Researcher: The binder covers a patch of helices and adjoining loops on a CwlJ-like spore germination cell wall hydrolase from Betaproteobacteria. It is a nanobody, numbered sequentially rather than by an antibody scheme.

The target sequence is: MPPTKQADVLARTIWGEAGGEAEPEAAMRAVACVVLNRVKRQTYWGKTIAEVCRKPYQFSCWNSGSTRLPAMRAADARTPNFTLACQIAQLAVQDQLPDSTQAATHFYAPKLVAPPRWAQGRASCARIGGHLFFNNIP

The starting nanobody is: QVQLVESGGGLVQPGGSLRLSCAASGFDFSESGMNWYRQVPGQGLEWVTSILGLGTASYADSVKGRFTVSRDNPKSTVSLQMNSLKPEDTGVYYCMARNYLNGPTRHWGQGTQVTVSS

Predicted starting complex, target first:
């Protein structure tokens, strides 16, 4: 995938996961940190930004049937918070995004879903926007 | 293969100036952020400054107002103008490149020595 396409995938991923939050900048930055933390691990999550973002069942905004998917594909400079998502993605790919998540690799939104099995019995390392972040998942 | 080569280090008196250069090859320079780090004797690496592909720069508090980073994308070089140098600025200066579009690997130069001493 071309570099400009991978940055675009990151922008759409963080926008789809967090662009509608009350505090979207902090939330989108934190999701981008999780993507980069996964890329740094070079594991089965994927070796590139695009692979990590598009890994099946990892970021629900990409799932077939997602109600957010049409809006993600159509997002542009007129879409609320999408220019901000693009700016965050550019900082991230150029290694200029400070990690606000204490090396988190997992997150979920406790107001939207029950705690996933991997989160049960574990302390979150950060709460940013509507999400809990975890850096202690095997 | 990615190569970064620093030059321009030397011995200078306090209050003096130096200009460091980093010549880059083996990657798409214009789409990569570039960084300067320094290793102070007996300590780990310290971030000094970064510059995005289009030229936006950021600086550590300890060097703001004294150091200026710039880049020449056609020549694939990044430069660090260091003014009002202090003994605390003594160290080995490294340029570093990482672009997550190309993976998570940090690429380092071999370093250039800066010594600020009477």
């Amino acid at each position: 995938m071309p570099p400009t396409k991978q940055a675009d995938v990151l922008a759409r991923t963080i926008w789809g996961e967090a662009g509608g939050e009350a505090e979207p900048e902090a939330a989108m930055r934190a999701v981008a940190c999780v993507v980069l933390n996964r890329v740094k691990r070079q594991t089965y999550w994927g070796k590139t930004i695009a692979e990590v973002c598009r890994k099946p069942y990892q970021f629900s905004c990409w799932n077939s049937g997602s109600t957010r998917l049409p809006a993600m594909r159509a997002a542009d400079a007129r879409t609320p918070n999408f220019t901000l998502a693009c700016q965050i993605a550019q900082l991230a790919v150029q290694d200029q995004l400070p990690d606000s998540t204490q090396a988190a690799t997992h997150f979920y939104a406790p107001k939207l879903v029950a705690p996933p099995r991997w989160a049960q019995g574990r302390a979150s390392c950060a709460r940013i926007g509507g999400h809990l972040f975890f850096n202690n998942i095997p | 293969q990615v190569q970064l080569v620093e030059s321009g280090g030397g011995l200078v008196q306090p209050g003096g100036s130096l200009r460091l250069s980093c010549a880059a090859s083996g990657f798409d320079f214009s789409e990569s952020g570039m960084n300067w780090y320094r290793q102070v004797p007996g300590q780990g690496l310290e971030w000094v400054t970064s510059i995005l592909g289009l030229g936006t720069a950021s600086y550590a508090d300890s060097v703001k107002g004294r150091f200026t980073v710039s880049r020449d994308n056609p020549k694939s070089t990044v430069s660090l103008q260091m003014n009002s140098l202090k003994p605390e600025d003594t160290g080995v200066y490294y340029c570093m490149a990482r672009n997550y579009l190309n993976g998570p690997t940090r690429h380092w130069g071999q370093g250039t020595q800066v010594t600020v001493s009477s």

How do they meet?

Modeller: CDR1 and CDR2 hydrogen-bond to target Q94 and Q96, while CDR3 lies across target L36, V39, K40, V93 and D95. These structures and all effects on binding are computed, so they are plausible estimates rather than measurements. Each variant is compared with the baseline, the best design so far.

Researcher: Binder M96, at the base of CDR3, only grazes target D95. Does the M96R variant gain or lose affinity?

Modeller: It is predicted to lose a great deal, with no reliable placement on the target. Arginine might seem a good partner for aspartate, but a charge here may disturb the loop's footing.

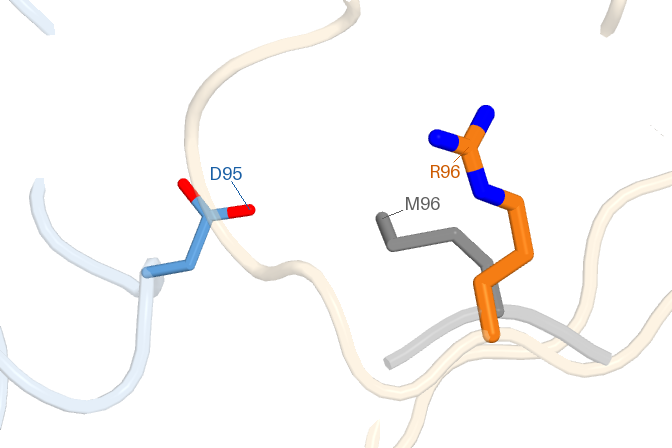
M96R near target D95, laid onto the baseline pose, with the old side chain gray, the new one orange and target residues blue. Each close-up shows one of several predicted models, with close polar atoms joined by dashes; a bond that most other predictions lack is treated as absent in the text.

Researcher: Binder R98 in CDR3 forms a salt bridge with target D95 but sits near the positive target K40. Would R98G be a step backward?

Modeller: No, a predicted step forward, and it becomes the baseline. Glycine just brushes target Q94 and D95, and binder R106 takes over the salt bridge. Binder Y100 gains target V39, and G33 now bonds to Q94 backbone to backbone, though binder L101 and P104 lose target Q6 and K40, respectively. The likely benefit is keeping D95 paired without repulsion from K40.

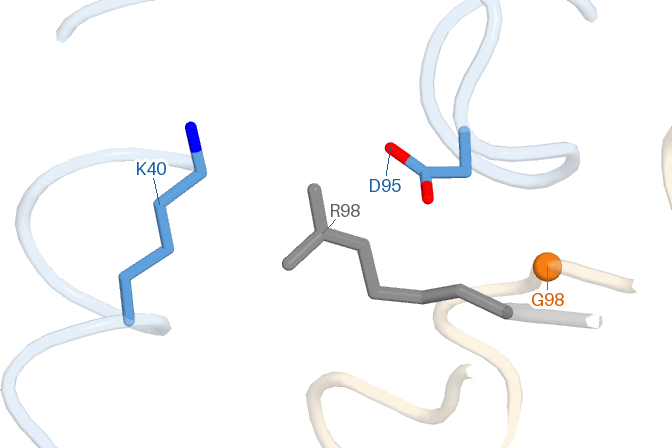
R98G with target K40 and D95.

Researcher: Binder G33 in CDR1 makes that backbone bond to target Q94. Is binding preserved, improved or reduced following G33F?

Modeller: Greatly reduced in the prediction, which finds no convincing complex. Where backbones approach so closely, a ring probably has no room.

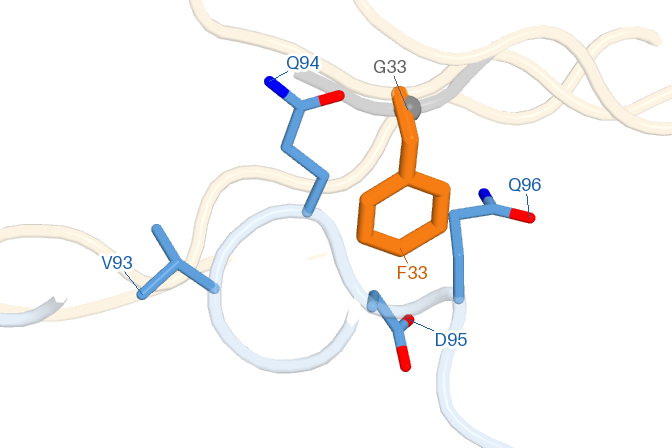
G33F laid onto the baseline pose, with target V93, Q94, D95 and Q96.

Researcher: Does G33H, at the same contact with target Q94, gain or lose affinity?

Modeller: It loses heavily in the model, again without a dependable pose. Histidine can hydrogen-bond yet fares like phenylalanine, suggesting that size is the obstacle.

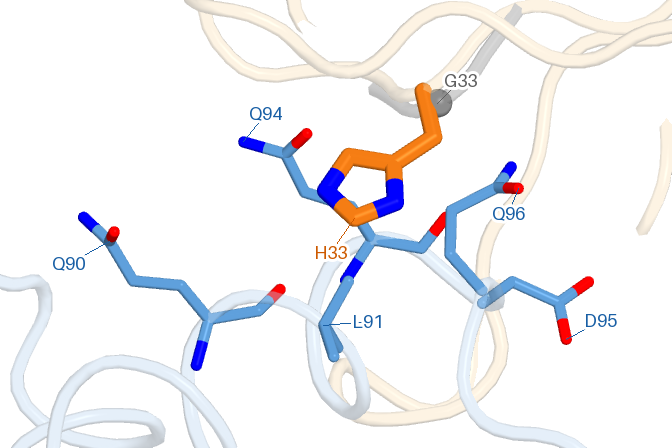
G33H laid onto the baseline pose, with target Q94, D95 and Q96 among its neighbours.

Researcher: In CDR2, binder S50 hydrogen-bonds to target Q96, and L52 rests against target L91, Q94 and Q96. Would S50T with L52R be a setback?

Modeller: Yes, predicted binding worsens sharply, and no clear pose emerges. Arginine may put a charge against the nonpolar L91, or threonine's extra methyl may crowd Q96. The paired replacements leave the cause open.

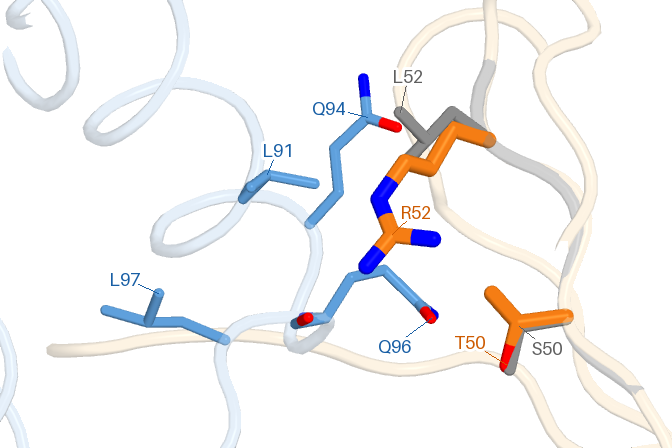
S50T and L52R laid onto the baseline pose, with target L91, Q94, Q96 and L97.

Researcher: Binder S58 in CDR2 has no lasting target contact, and N102 in CDR3 skims target T48. How does binding fare with S58T plus N102H?

Modeller: It improves in the prediction, so both join the baseline. T58 still makes no consistent contact, and H102 still only skims T48. The contacts don't explain the gain, and neither replacement can be credited alone.

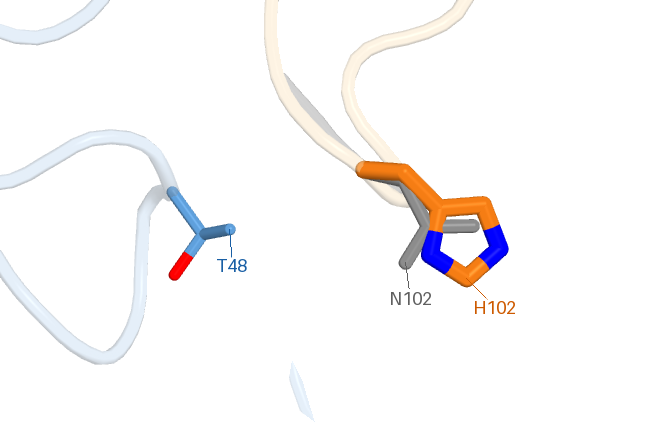
N102H beside target T48.

Researcher: The backbone of binder G53 in CDR2 hydrogen-bonds to target Q94. Does G53E gain or lose affinity?

Modeller: The model predicts a large loss and cannot settle on a pose. Glutamate may crowd Q94 or disfavor a turn that glycine adopts easily.

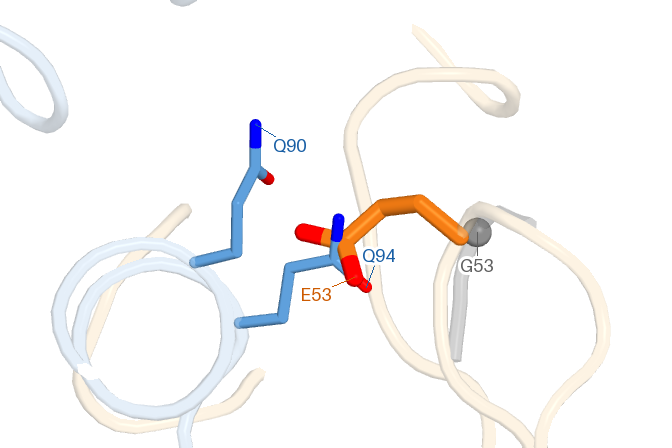
G53E laid onto the baseline pose, with target Q90 and Q94.

Researcher: Binder R106 in CDR3 holds the salt bridge to target D95. Would R106Q be a step backward?

Modeller: Yes, a long one by prediction, with no credible complex. Glutamine is neutral, so with R98 already gone, D95 presumably lacks a charged partner.

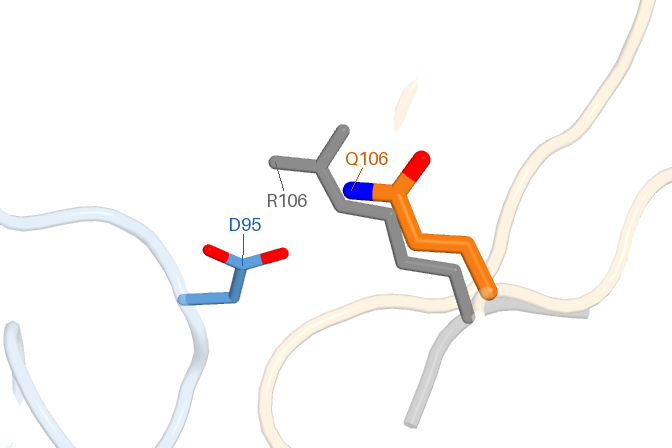
R106Q laid onto the baseline pose, with target D95.

Researcher: Binder L101 in CDR3 leans on target T4 and V93. Is binding preserved, improved or reduced following L101I?

Modeller: Reduced, in the model. Isoleucine keeps those contacts, but the backbone bond between binder G33 and target Q94 disappears. Branching nearer the backbone may shift how the nanobody sits.

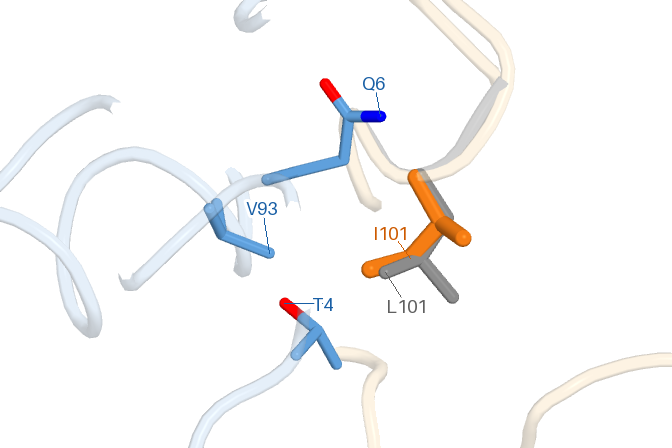
L101I with target T4, Q6 and V93.

Researcher: Binder N99 in CDR3 lightly touches target V93, Q94 and D95. Does N99F gain or lose affinity?

Modeller: Predicted affinity falls steeply, and the placement becomes uncertain. Light contact need not mean spare room, and asparagine's polar group may also help shape the loop.

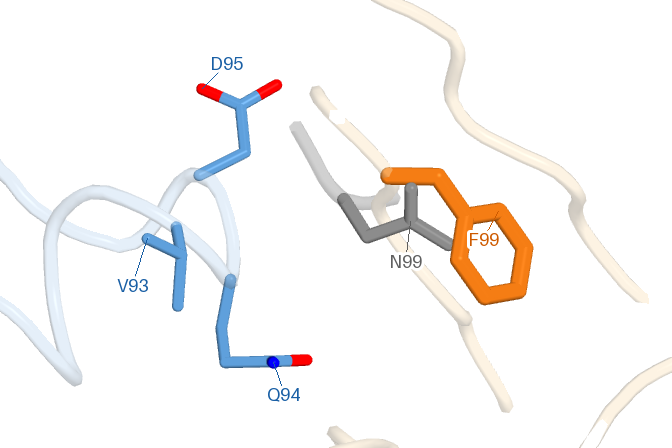
N99F laid onto the baseline pose, with target V93, Q94 and D95.

Researcher: Binder S32 in CDR1 grazes target Q94. Would S32I set the binder back?

Modeller: Yes, computed binding is far worse, with no trustworthy pose. A larger side chain could displace neighbouring binder G33 from Q94.

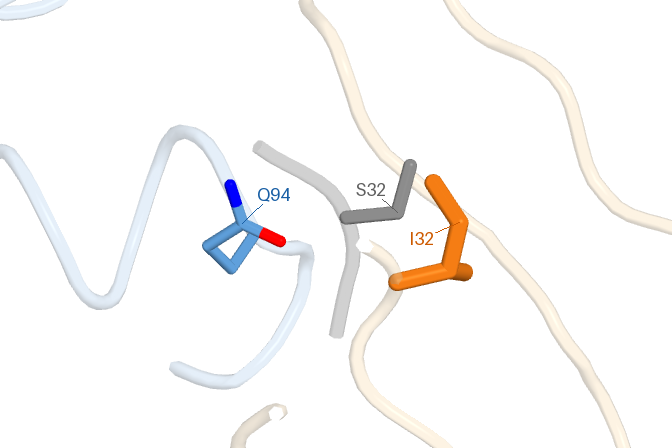
S32I laid onto the baseline pose, with target Q94.

Researcher: Binder L52 lies against target L91, Q94 and Q96. Is binding preserved, improved or reduced following L52M?

Modeller: Improved, according to the prediction, and M52 is carried forward. It keeps L91 and Q96 and trades Q94 for target Q90. A flexible side chain that stays uncharged probably follows this helix surface better.

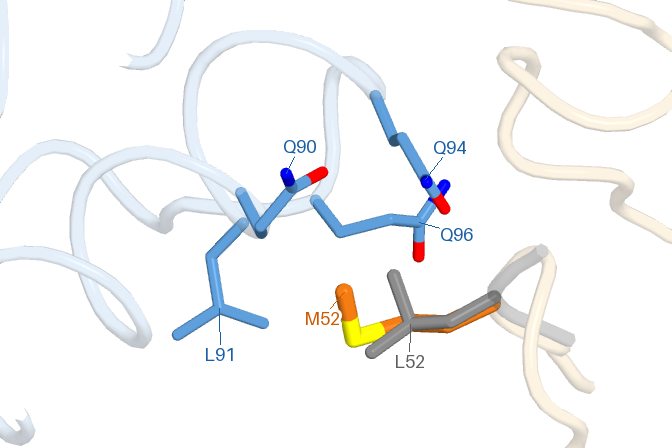
L52M with target Q90, L91, Q94 and Q96.

Researcher: Back at binder S32 and its light contact with target Q94, does S32Q gain or lose affinity?

Modeller: It is expected to lose substantially. Glutamine still grazes Q94, but binder G33 and S50 lose their hydrogen bonds, and M52 leaves target Q90. Binder W47 meets target P98, while R106 nears the like-charged target K40. As with isoleucine, extra bulk seems to unseat the interface.

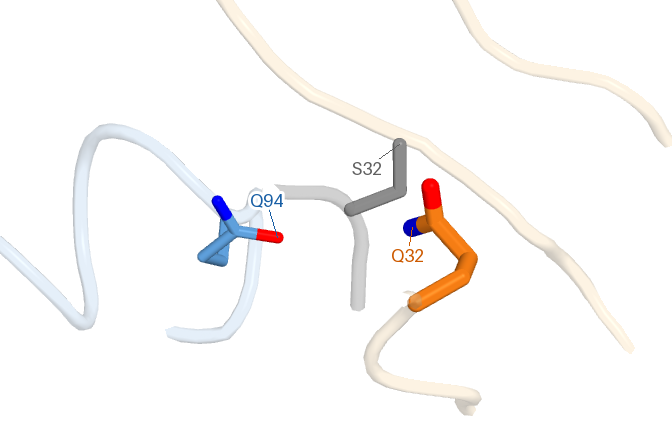
S32Q beside target Q94.

Researcher: Binder Y100 in CDR3 nestles among target L36, V39, K40, I49, V93 and D95, with a backbone bond to V93. Binder R106 pairs with D95. Would Y100D with R106K be a step backward?

Modeller: Yes, predicted binding collapses, leaving no well-defined complex. Aspartate removes the ring from a largely hydrophobic patch and puts negative charge near D95. Lysine stays positive but may not match arginine's reach. Their separate effects are unknown.

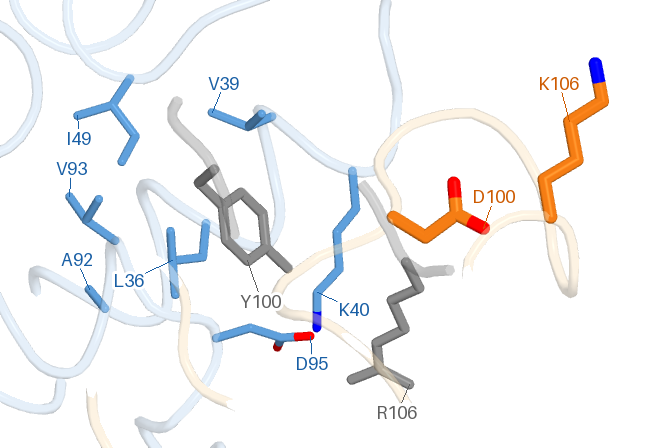
Y100D and R106K laid onto the baseline pose, with target residues including L36, V39, K40, V93 and D95.

Researcher: Binder G98 brushes target Q94 and D95, and N99 brushes those and V93. What happens to binding with G98R plus N99S?

Modeller: It is greatly reduced in the model. Arginine regains its bridge to D95, along with its proximity to target K40, and serine only grazes V93. Binder M52 and P104 pick up target Q94 and K40, respectively, but Y100 and P104 lose target V39, and G33 loses its backbone-to-backbone bond. This largely reverses the R98G rearrangement, although N99S may contribute.

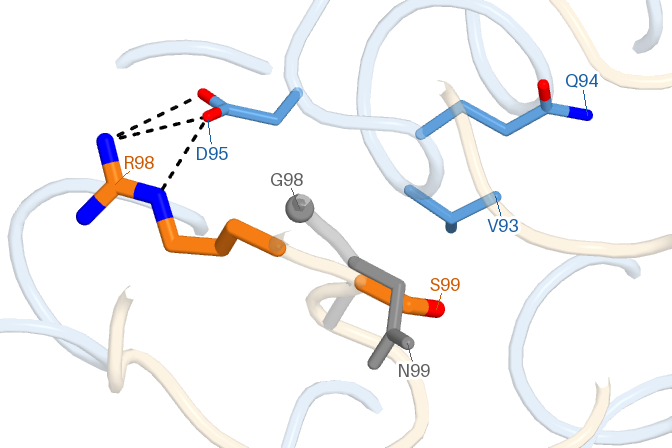
G98R and N99S with target V93, Q94 and D95.

Researcher: Binder G33 bonds to the backbone of target Q94, and L101 now rests on target T4. Does G33S with L101N gain or lose affinity?

Modeller: It loses badly by prediction, with no reliable pose. Even serine may be too large at 33, or asparagine may spoil leucine's nonpolar fit. Either could be responsible.

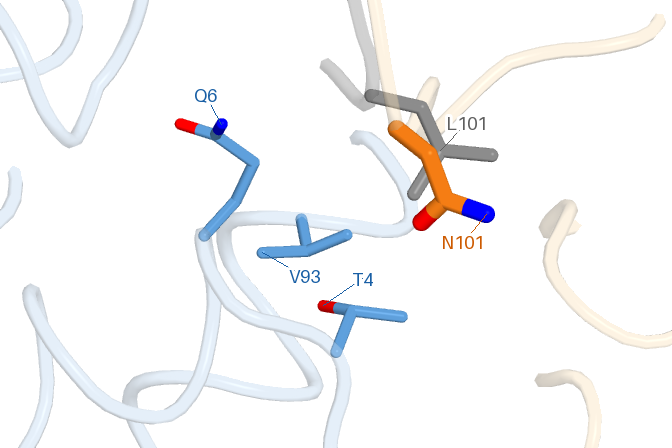
L101N laid onto the baseline pose, with target T4, Q6 and V93.

Researcher: Which design comes out best overall?

Modeller: The one carrying L52M, S58T, R98G and N102H. Its interface is modelled with confidence, and its predicted binding is far better than the start's.

Its sequence is: QVQLVESGGGLVQPGGSLRLSCAASGFDFSESGMNWYRQVPGQGLEWVTSIMGLGTATYADSVKGRFTVSRDNPKSTVSLQMNSLKPEDTGVYYCMAGNYLHGPTRHWGQGTQVTVSS

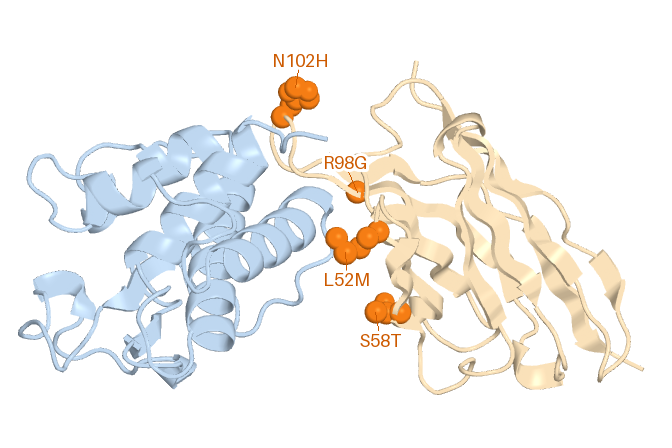
The final complex, with the target pale blue, the binder pale orange and side chains that differ from the start as orange spheres.

Researcher: So what does this target want from a binder?

Modeller: The predictions favor a close fit to the target's stretch from V93 to Q96. Binder glycines 33 and 53 offer their backbones to Q94, with a small serine at 32 alongside, while binder N35 and S50 hydrogen-bond to Q96. Methionine at binder 52 suits the surface around target Q90 and L91.

In CDR3, they favor the aromatic Y100 against target L36, V39, I49 and V93, with leucine at 101 beside target T4 and proline at 104 against target V39 and Q42. Target D95 is best paired with arginine from binder 106, leaving glycine at 98.

They argue against bulk at binder 32, 33, 53 and 99, arginine at binder 96, neutralizing binder 106, and bringing positive charge close to target K40.